# Mutating a nanobody against a Leuconostoc heavy metal-binding domain-containing protein

The target was a heavy metal-binding domain-containing protein from Leuconostoc, possibly just one domain of it. The site combined a helix bearing charged and hydrophobic side chains with a neighbouring isoleucine-rich strand.

Target sequence: MSVNVVKDAISGIKGILGGKSNSYSEEFSKGRELALVALKSQAALLSANIIIDVCVDYNQFVNSDIMLIVVTARGTAAVIE

Starting nanobody: QVQLQESGGGLVQAGGSLRLSCAASRSLENIDDENWYRQPPGMQRELVATIFESDSLLYADSVKGRFTISRDRARNTVYLQMNSLKPEDTGVYYCNAFEENRSRREEYNYWGQGTQVTVSS

Predicted complex (target, then binder):
């Protein structure tokens, strides 16, 4: 079994805006799903059959009225034989 | 390894309906999400609809309210019900699934062969 890298770094990014009344666990879960869809769509365009080293990062930015949750999904697009 | 096979495509008049099916060769227990893509003539492949393992749904804006993705876990089959079809819905429709191996941080990507949908005006 061999792994041939198509693109070393692909990513999907999704920002979710929230107010003070929202459930944060639902926003994190939704953000994860959407970021991964974006990542997978990039792999689809590259004709990759695998994404390796998949990682999901969460960054929260808060000011007095707004919470922004930025979810970033990363990985390496490859073809496995 | 999973094989995906689409069926249900064909020629239909504008305003008509089609139901696409995608059968998988084995149980989809580790499938993270299942997707329908389409490739219009001379254009790049584009995402149409997603059903997540959680049963959450995602649709492209161009098909919202007209298309419905669903699945039958007992039959290892995913469906796309396409109503109110328009000529711009013409293209090759592909079934797609991603299978997660979280312990290895990997996502496996499976594609079907595609089924032609042609909507005449």
């Amino acid at each position: 079994m061999s792994v041939n890298v198509v693109k070393d770094a692909i990513s999907g990014i999704k920002g979710i805006l929230g107010g003070k009344s929202n459930s944060y666990s639902e926003e994190f879960s939704k953000g994860r799903e959407l970021a991964l869809v974006a990542l997978k769509s990039q792999a689809a365009l590259l004709s990759a059959n695998i994404i390796i080293d998949v990682c999901v990062d969460y960054n929260q930015f808060v000011n007095s009225d707004i919470m922004l949750i930025v979810v970033t999904a990363r990985g390496t697009a490859a073809v496995i034989e | 390894q999973v094989q995906l096979q689409e069926s249900g495509g064909g020629l239909v008049q504008a305003g008509g309906s089609l139901r696409l099916s995608c059968a998988a060769s084995r149980s989809l227990e580790n499938i993270d999400d299942e997707n329908w893509y389409r490739q219009p003539p001379g254009m790049q492949r584009e995402l149409v609809a997603t059903i997540f393992e959680s049963d959450s749904l995602l649709y492209a804006d161009s098909v919202k309210g007209r298309f419905t993705i669903s699945r039958d876990r007992a039959r290892n089959t995913v469906y796309l019900q396409m109503n109110s079809l328009k000529p711009e819905d013409t293209g090759v429709y592909y079934c797609n699934a991603f299978e997660e191996n979280r312990s290895r941080r990997e996502e496996y990507n499976y594609w079907g062969q595609g089924t032609q949908v042609t909507v005449s005006s």

Nothing was measured experimentally; all structures and binding effects are computational predictions. Numbering is sequential along each chain rather than following an antibody scheme.

Initially, the binder's CDR1 and CDR2 loops met the helix, while CDR3 paired its backbone with the strand. Each step was made on, and compared with, the best design so far, called the working design.

## Step 1: D32→Y and R105→F

These two aromatic mutations made the nanobody far less likely to bind, by the model. Binder D32 had formed a salt bridge with target K40, and binder R105 another with target D53. Losing both charge pairs was a plausible cause, though the variant could not be placed reliably on the target.

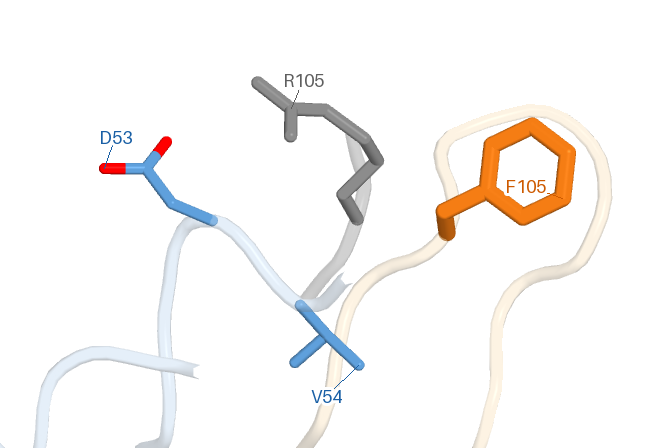
R105→F overlaid on the earlier pose near target D53 and V54, with the old side chain gray, the new one orange and target residues blue. Here and below, any dashes link polar atoms that lie close in one sampled model; a bond that most other predictions lack is treated as absent in the text.

## Step 2: F52→M and F98→L

With both phenylalanines replaced, predicted binding became much less likely. Binder F52 in CDR2 had rested against target E33 and V37, and binder F98 in CDR3 against target K40. Flexible aliphatic chains may have covered the helix less well than flat rings, but no dependable complex emerged to confirm that.

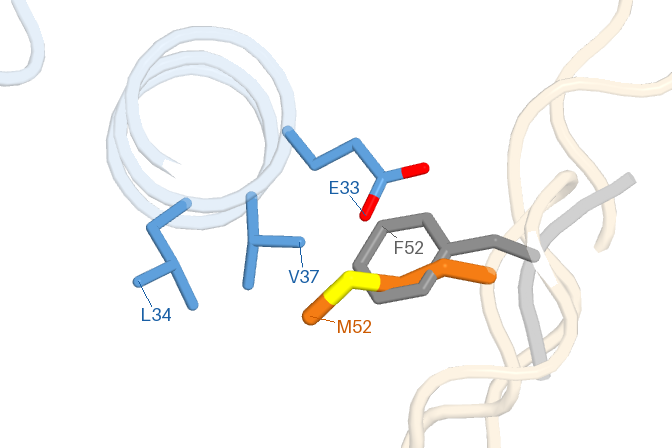
F52→M beside target E33, L34 and V37.

## Step 3: R105→S, E106→R and E107→R

The model rated this triple CDR3 mutant far less likely to bind. The original stretch had run along target I50 to V54, and the variant's position was uncertain. Serine gave up the salt bridge to target D53, while arginine at binder position 107 may have been repelled by target K40.

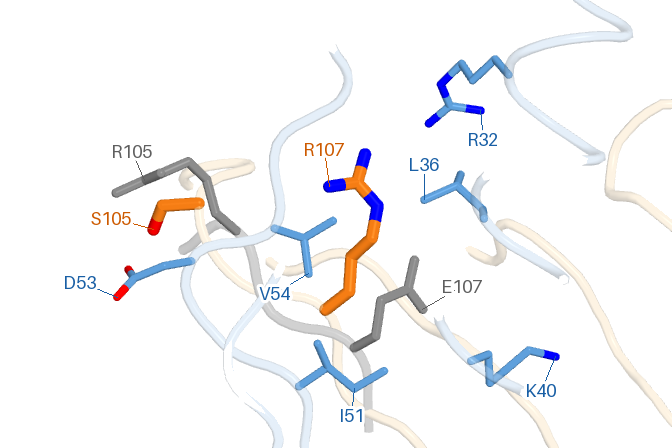
E107→R and R105→S with target K40, I51, D53 and V54.

## Step 4: R102→A and E107→W

This pair lowered the modelled likelihood of binding. Alanine removed a positive charge from beside target R32. Tryptophan kept the backbone hydrogen bond to target I51 and lay against target L36, K40 and V54. Both changes looked reasonable, so the contacts did not explain the result.

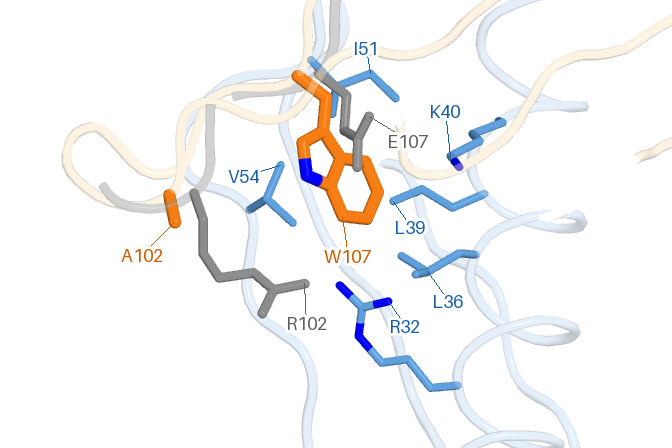
E107→W and R102→A near target R32, L36, K40 and V54.

## Step 5: D32→T and N109→H

Threonine and histidine together left the design less likely to bind, by the model. Binder D32 had paired with target K40, and binder N109 had hydrogen-bonded to the backbones of target A48 and N49. The lost charge or the bulkier ring could have been responsible; the predicted arrangement was too uncertain to tell.

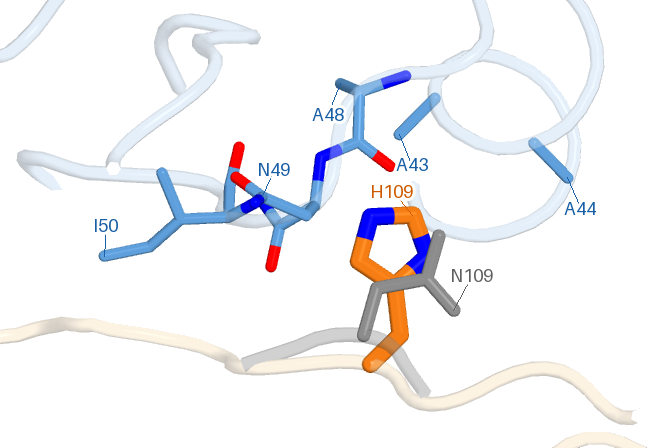
N109→H beside target A48, N49 and I50.

## Step 6: F98→W and N109→V

The model found this variant far more likely to bind, and it became the working design. Binder W98 touched target I51 as well as K40, its larger ring spanning helix and strand. Binder V109 lost the bond to target A48 but kept backbone pairing with target N49, and valine generally suits strands. Elsewhere, binder Q44 gained contact with target L45, while binder E107 stopped packing against target I51. Either mutation, or both, could have driven the gain.

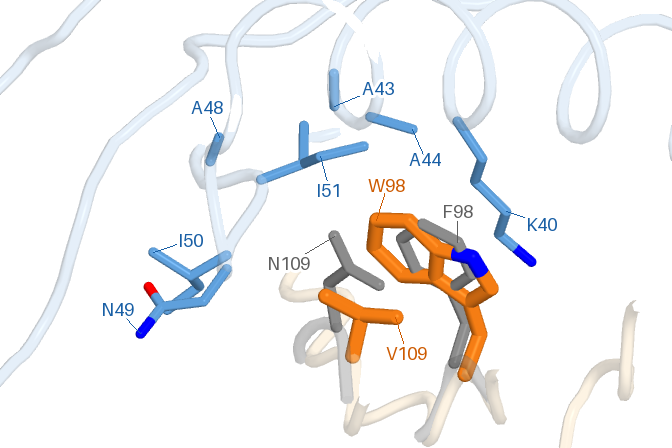
N109→V and F98→W with target K40, A48, N49 and I51.

## Step 7: D33→Q and S56→R

Predicted binding grew more likely with these mutations, and both were carried forward. Binder S56 in CDR2 had only grazed target E33. Arginine reached far enough to form a salt bridge there, hydrogen-bond to target S29 and the E26 backbone, and lie against target K30. In CDR1, binder Q33 replaced a salt bridge to target K40 with a hydrogen bond. The wider grip on the helix probably helped, although neither mutation was tested alone.

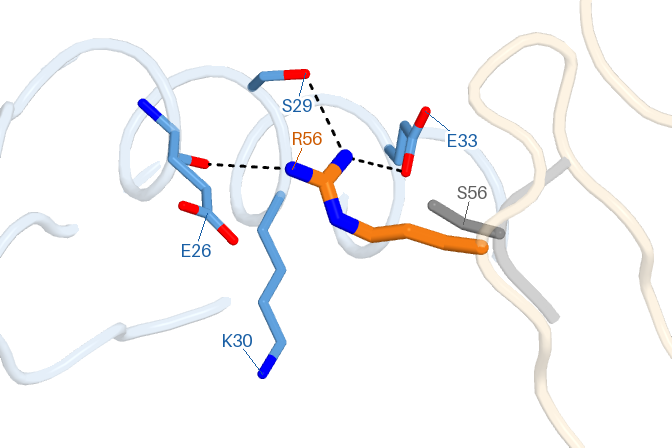
S56→R among target E26, S29, K30 and E33.

## Step 8: E106→V and Y108→I

By the model, this variant was about as likely to bind as the working design, which stayed in place. Both new side chains still touched target I50, though binder V106 lost contact with target I52. Smaller branched residues seemed tolerable on this hydrophobic patch without adding anything.

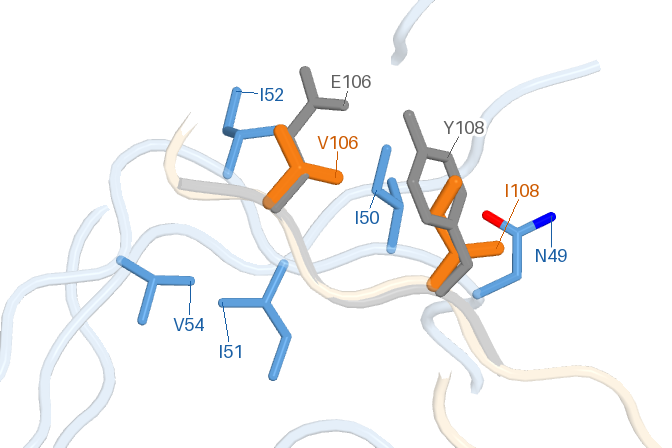
E106→V and Y108→I along target I50 and I52.

## Step 9: W98→I and E106→T

Here the computed chance of binding fell sharply. Binder W98 had bridged target K40 and I51, and binder E106 had covered target I50 and I52; the variant gave no trustworthy pose. Since similarly shaped valine had been tolerated at position 106 in step 8, losing the tryptophan was the stronger suspect.

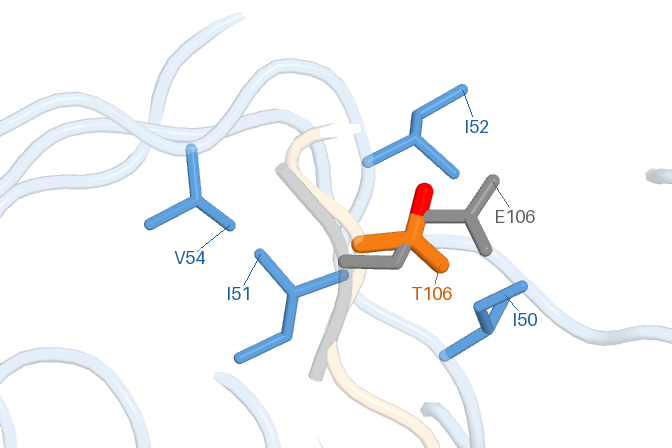
E106→T near target I50, I51 and I52.

## Step 10: T50→V, F52→L and W98→R

The three mutations made binding far less likely in the model. Binder T50 had hardly reached target V37, whereas binder F52 and W98 had supplied aromatic packing. No reliable placement was found, but removing both rings and putting a positive charge near target K40 could explain the drop.

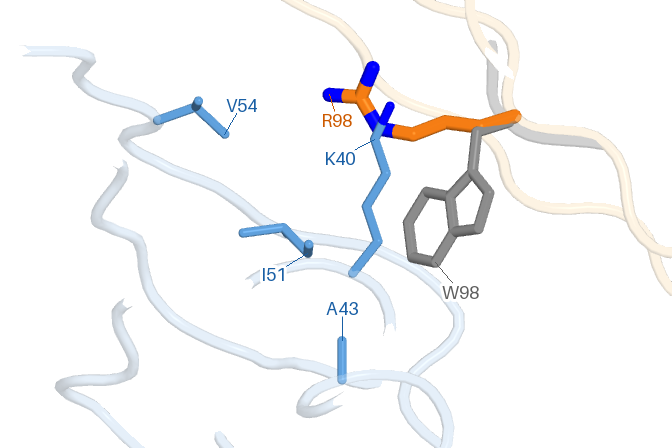
W98→R overlaid on the earlier pose, with target K40, A43, I51 and V54.

## Step 11: D32→K, L58→M and W98→Y

This combination was predicted to be less likely to bind. Binder K32 traded the salt bridge with target K40 for a position near positively charged target R32, and binder M58 lost contact with target L34. Binder Y98 still touched target K40 and I51, adding a hydrogen bond to the K40 backbone. The charge reversal seemed the likeliest cause, especially as binder E100 also lost its bridge to target R32.

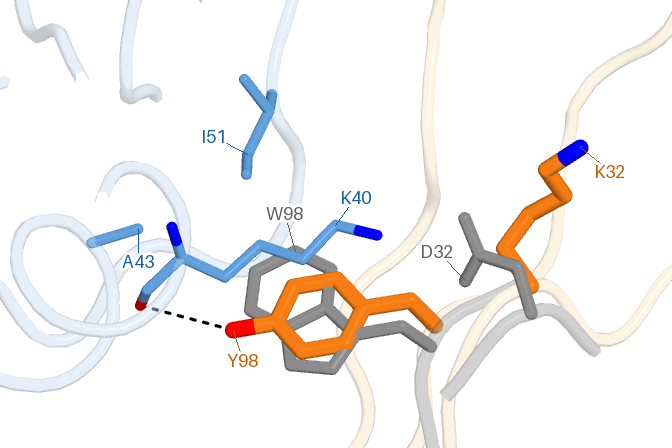
W98→Y and D32→K with target K40, A43 and I51.

## Step 12: F52→H and R56→A

Changing these two CDR2 residues reduced the predicted likelihood of binding. Histidine stayed against target E33 but lost target V37, perhaps because a polar ring suited valine poorly. Alanine was too short for arginine's network along the helix and only brushed target E33.

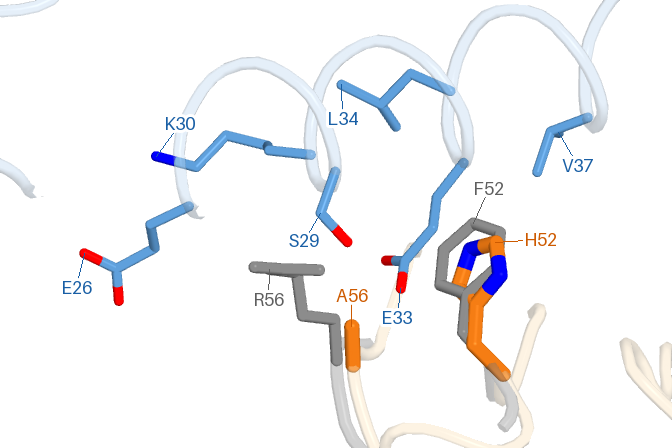
R56→A and F52→H facing target E26, S29, K30, E33 and V37.

## Step 13: D32→E, E107→L and Y108→Q

The resulting nanobody was more likely to bind, by the model, and took over as the working design. The longer binder E32 kept the salt bridge to target K40 and reached target L36. Binder L107 gave up a salt bridge to that lysine but nestled against target I51, a hydrophobic match, with its backbone bond intact. Binder Q108 still touched target I50.

Elsewhere, binder R56 gained a salt bridge to target E26, while binder L58 and W111 lost their packing. The gains apparently outweighed the losses, though no single mutation could be credited.

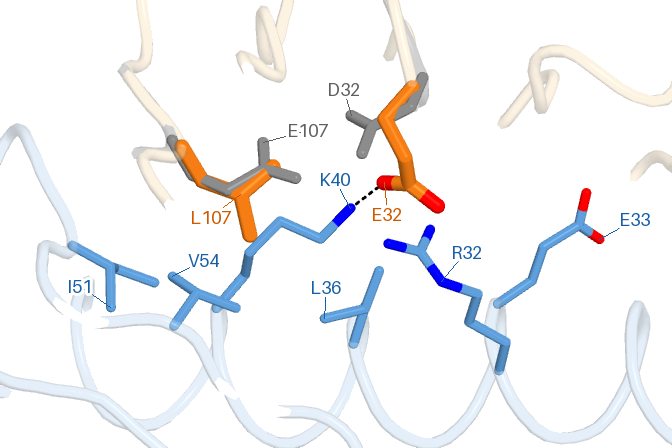
E107→L and D32→E beside target L36, K40 and I51.

## Step 14: F52→H, R56→N and R105→I

Modelled binding was much less likely after these mutations. Binder H52 again lost target V37, and binder N56 reached only target E33. Binder I105 retained the backbone bonds to target D53 and V54 but lost the packing and salt bridge, suggesting that backbone pairing could not make up for several missing side-chain contacts.

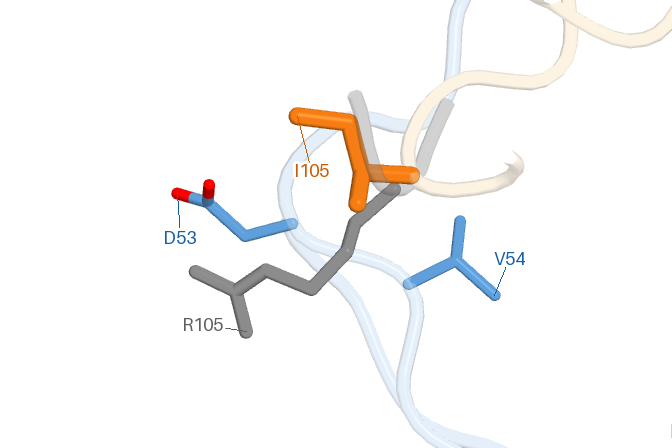
R105→I next to target D53 and V54.

## Step 15: S54→H, E100→D and E106→L

The model judged this trio far less likely to bind. Binder H54 lost serine's hydrogen bond to target E33, and nearby binder R56 lost its bridge to target E26. Binder D100 still paired with target R32, and binder L106 touched target I50 as well as I52. The visible losses thus lay in CDR2, where histidine may have been too bulky.

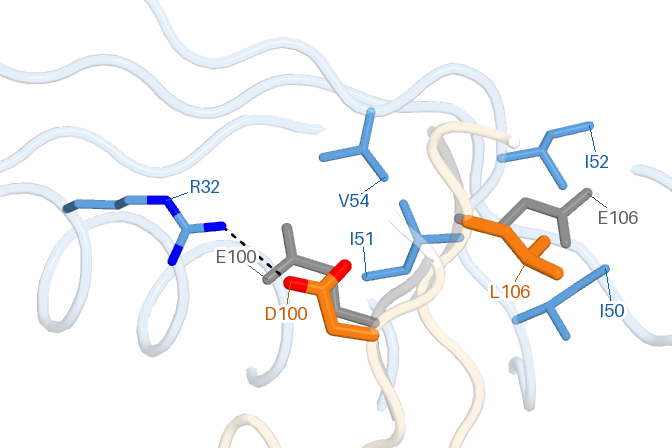
E106→L and E100→D with target R32, I50 and I52.

## Step 16: R102→V and L107→W

A large fall in the predicted likelihood of binding followed. Valine left the interface, and tryptophan spread over target L36, K40 and V54, while binder E32 lost target L36 and binder Q108 lost target I50. Other contacts were gained, so the cause was unclear. As in step 4, either tryptophan fitted poorly or binder R102 was useful despite its nearness to target R32.

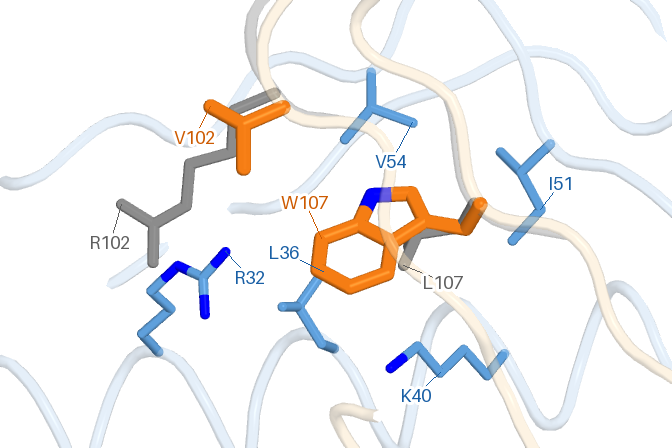
L107→W and R102→V near target R32, L36, K40 and V54.

## Step 17: W98→F and R105→D

This double mutant came out far less likely to bind in the model. Binder F98 no longer reached target I51. Binder D105 kept its backbone bonds but replaced a salt bridge to target D53 with a presumably repulsive negative charge. Binder E32 also lost its contacts with target L36 and K40.

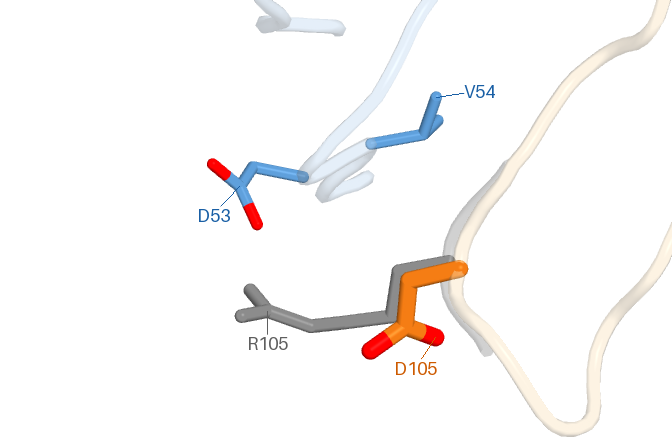
R105→D beside target D53 and V54.

## The final design

The best design came from step 13 and was predicted to be far more likely to bind than the start. It carried D32→E, D33→Q, S56→R, F98→W, E107→L, Y108→Q and N109→V.

Final sequence: QVQLQESGGGLVQAGGSLRLSCAASRSLENIEQENWYRQPPGMQRELVATIFESDRLLYADSVKGRFTISRDRARNTVYLQMNSLKPEDTGVYYCNAWEENRSRRELQVYWGQGTQVTVSS

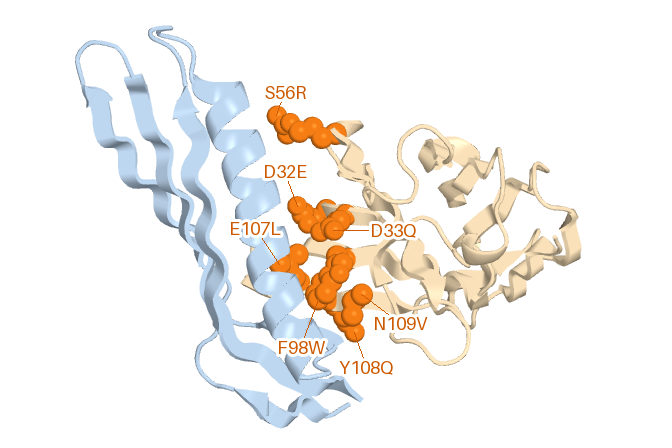
The final complex, with the target pale blue, the binder pale orange and side chains that differ from the start as orange spheres.

## What this target wants from a binder

The predictions favor a binder that holds helix and strand together, though preferences at single positions are inferred from grouped mutations. Along the helix, they favor an acid at binder position 32 for target K40, phenylalanine at 52 for target V37, a small hydrogen-bonding residue at 54 for target E33, and arginine at 56 for target E26 and E33. Tryptophan at binder position 98 links the two surfaces.

Along the strand, they favor backbone pairing through binder positions 105, 107 and 109, with arginine at 105 facing target D53 and modest hydrophobic side chains at the other two. Binder position 108 appears tolerant.

The changes to avoid, by the model, are removing or reversing the charges at binder positions 32 and 105, shortening binder R56, losing the rings at 52 and 98, and combining tryptophan at 107 with loss of binder R102.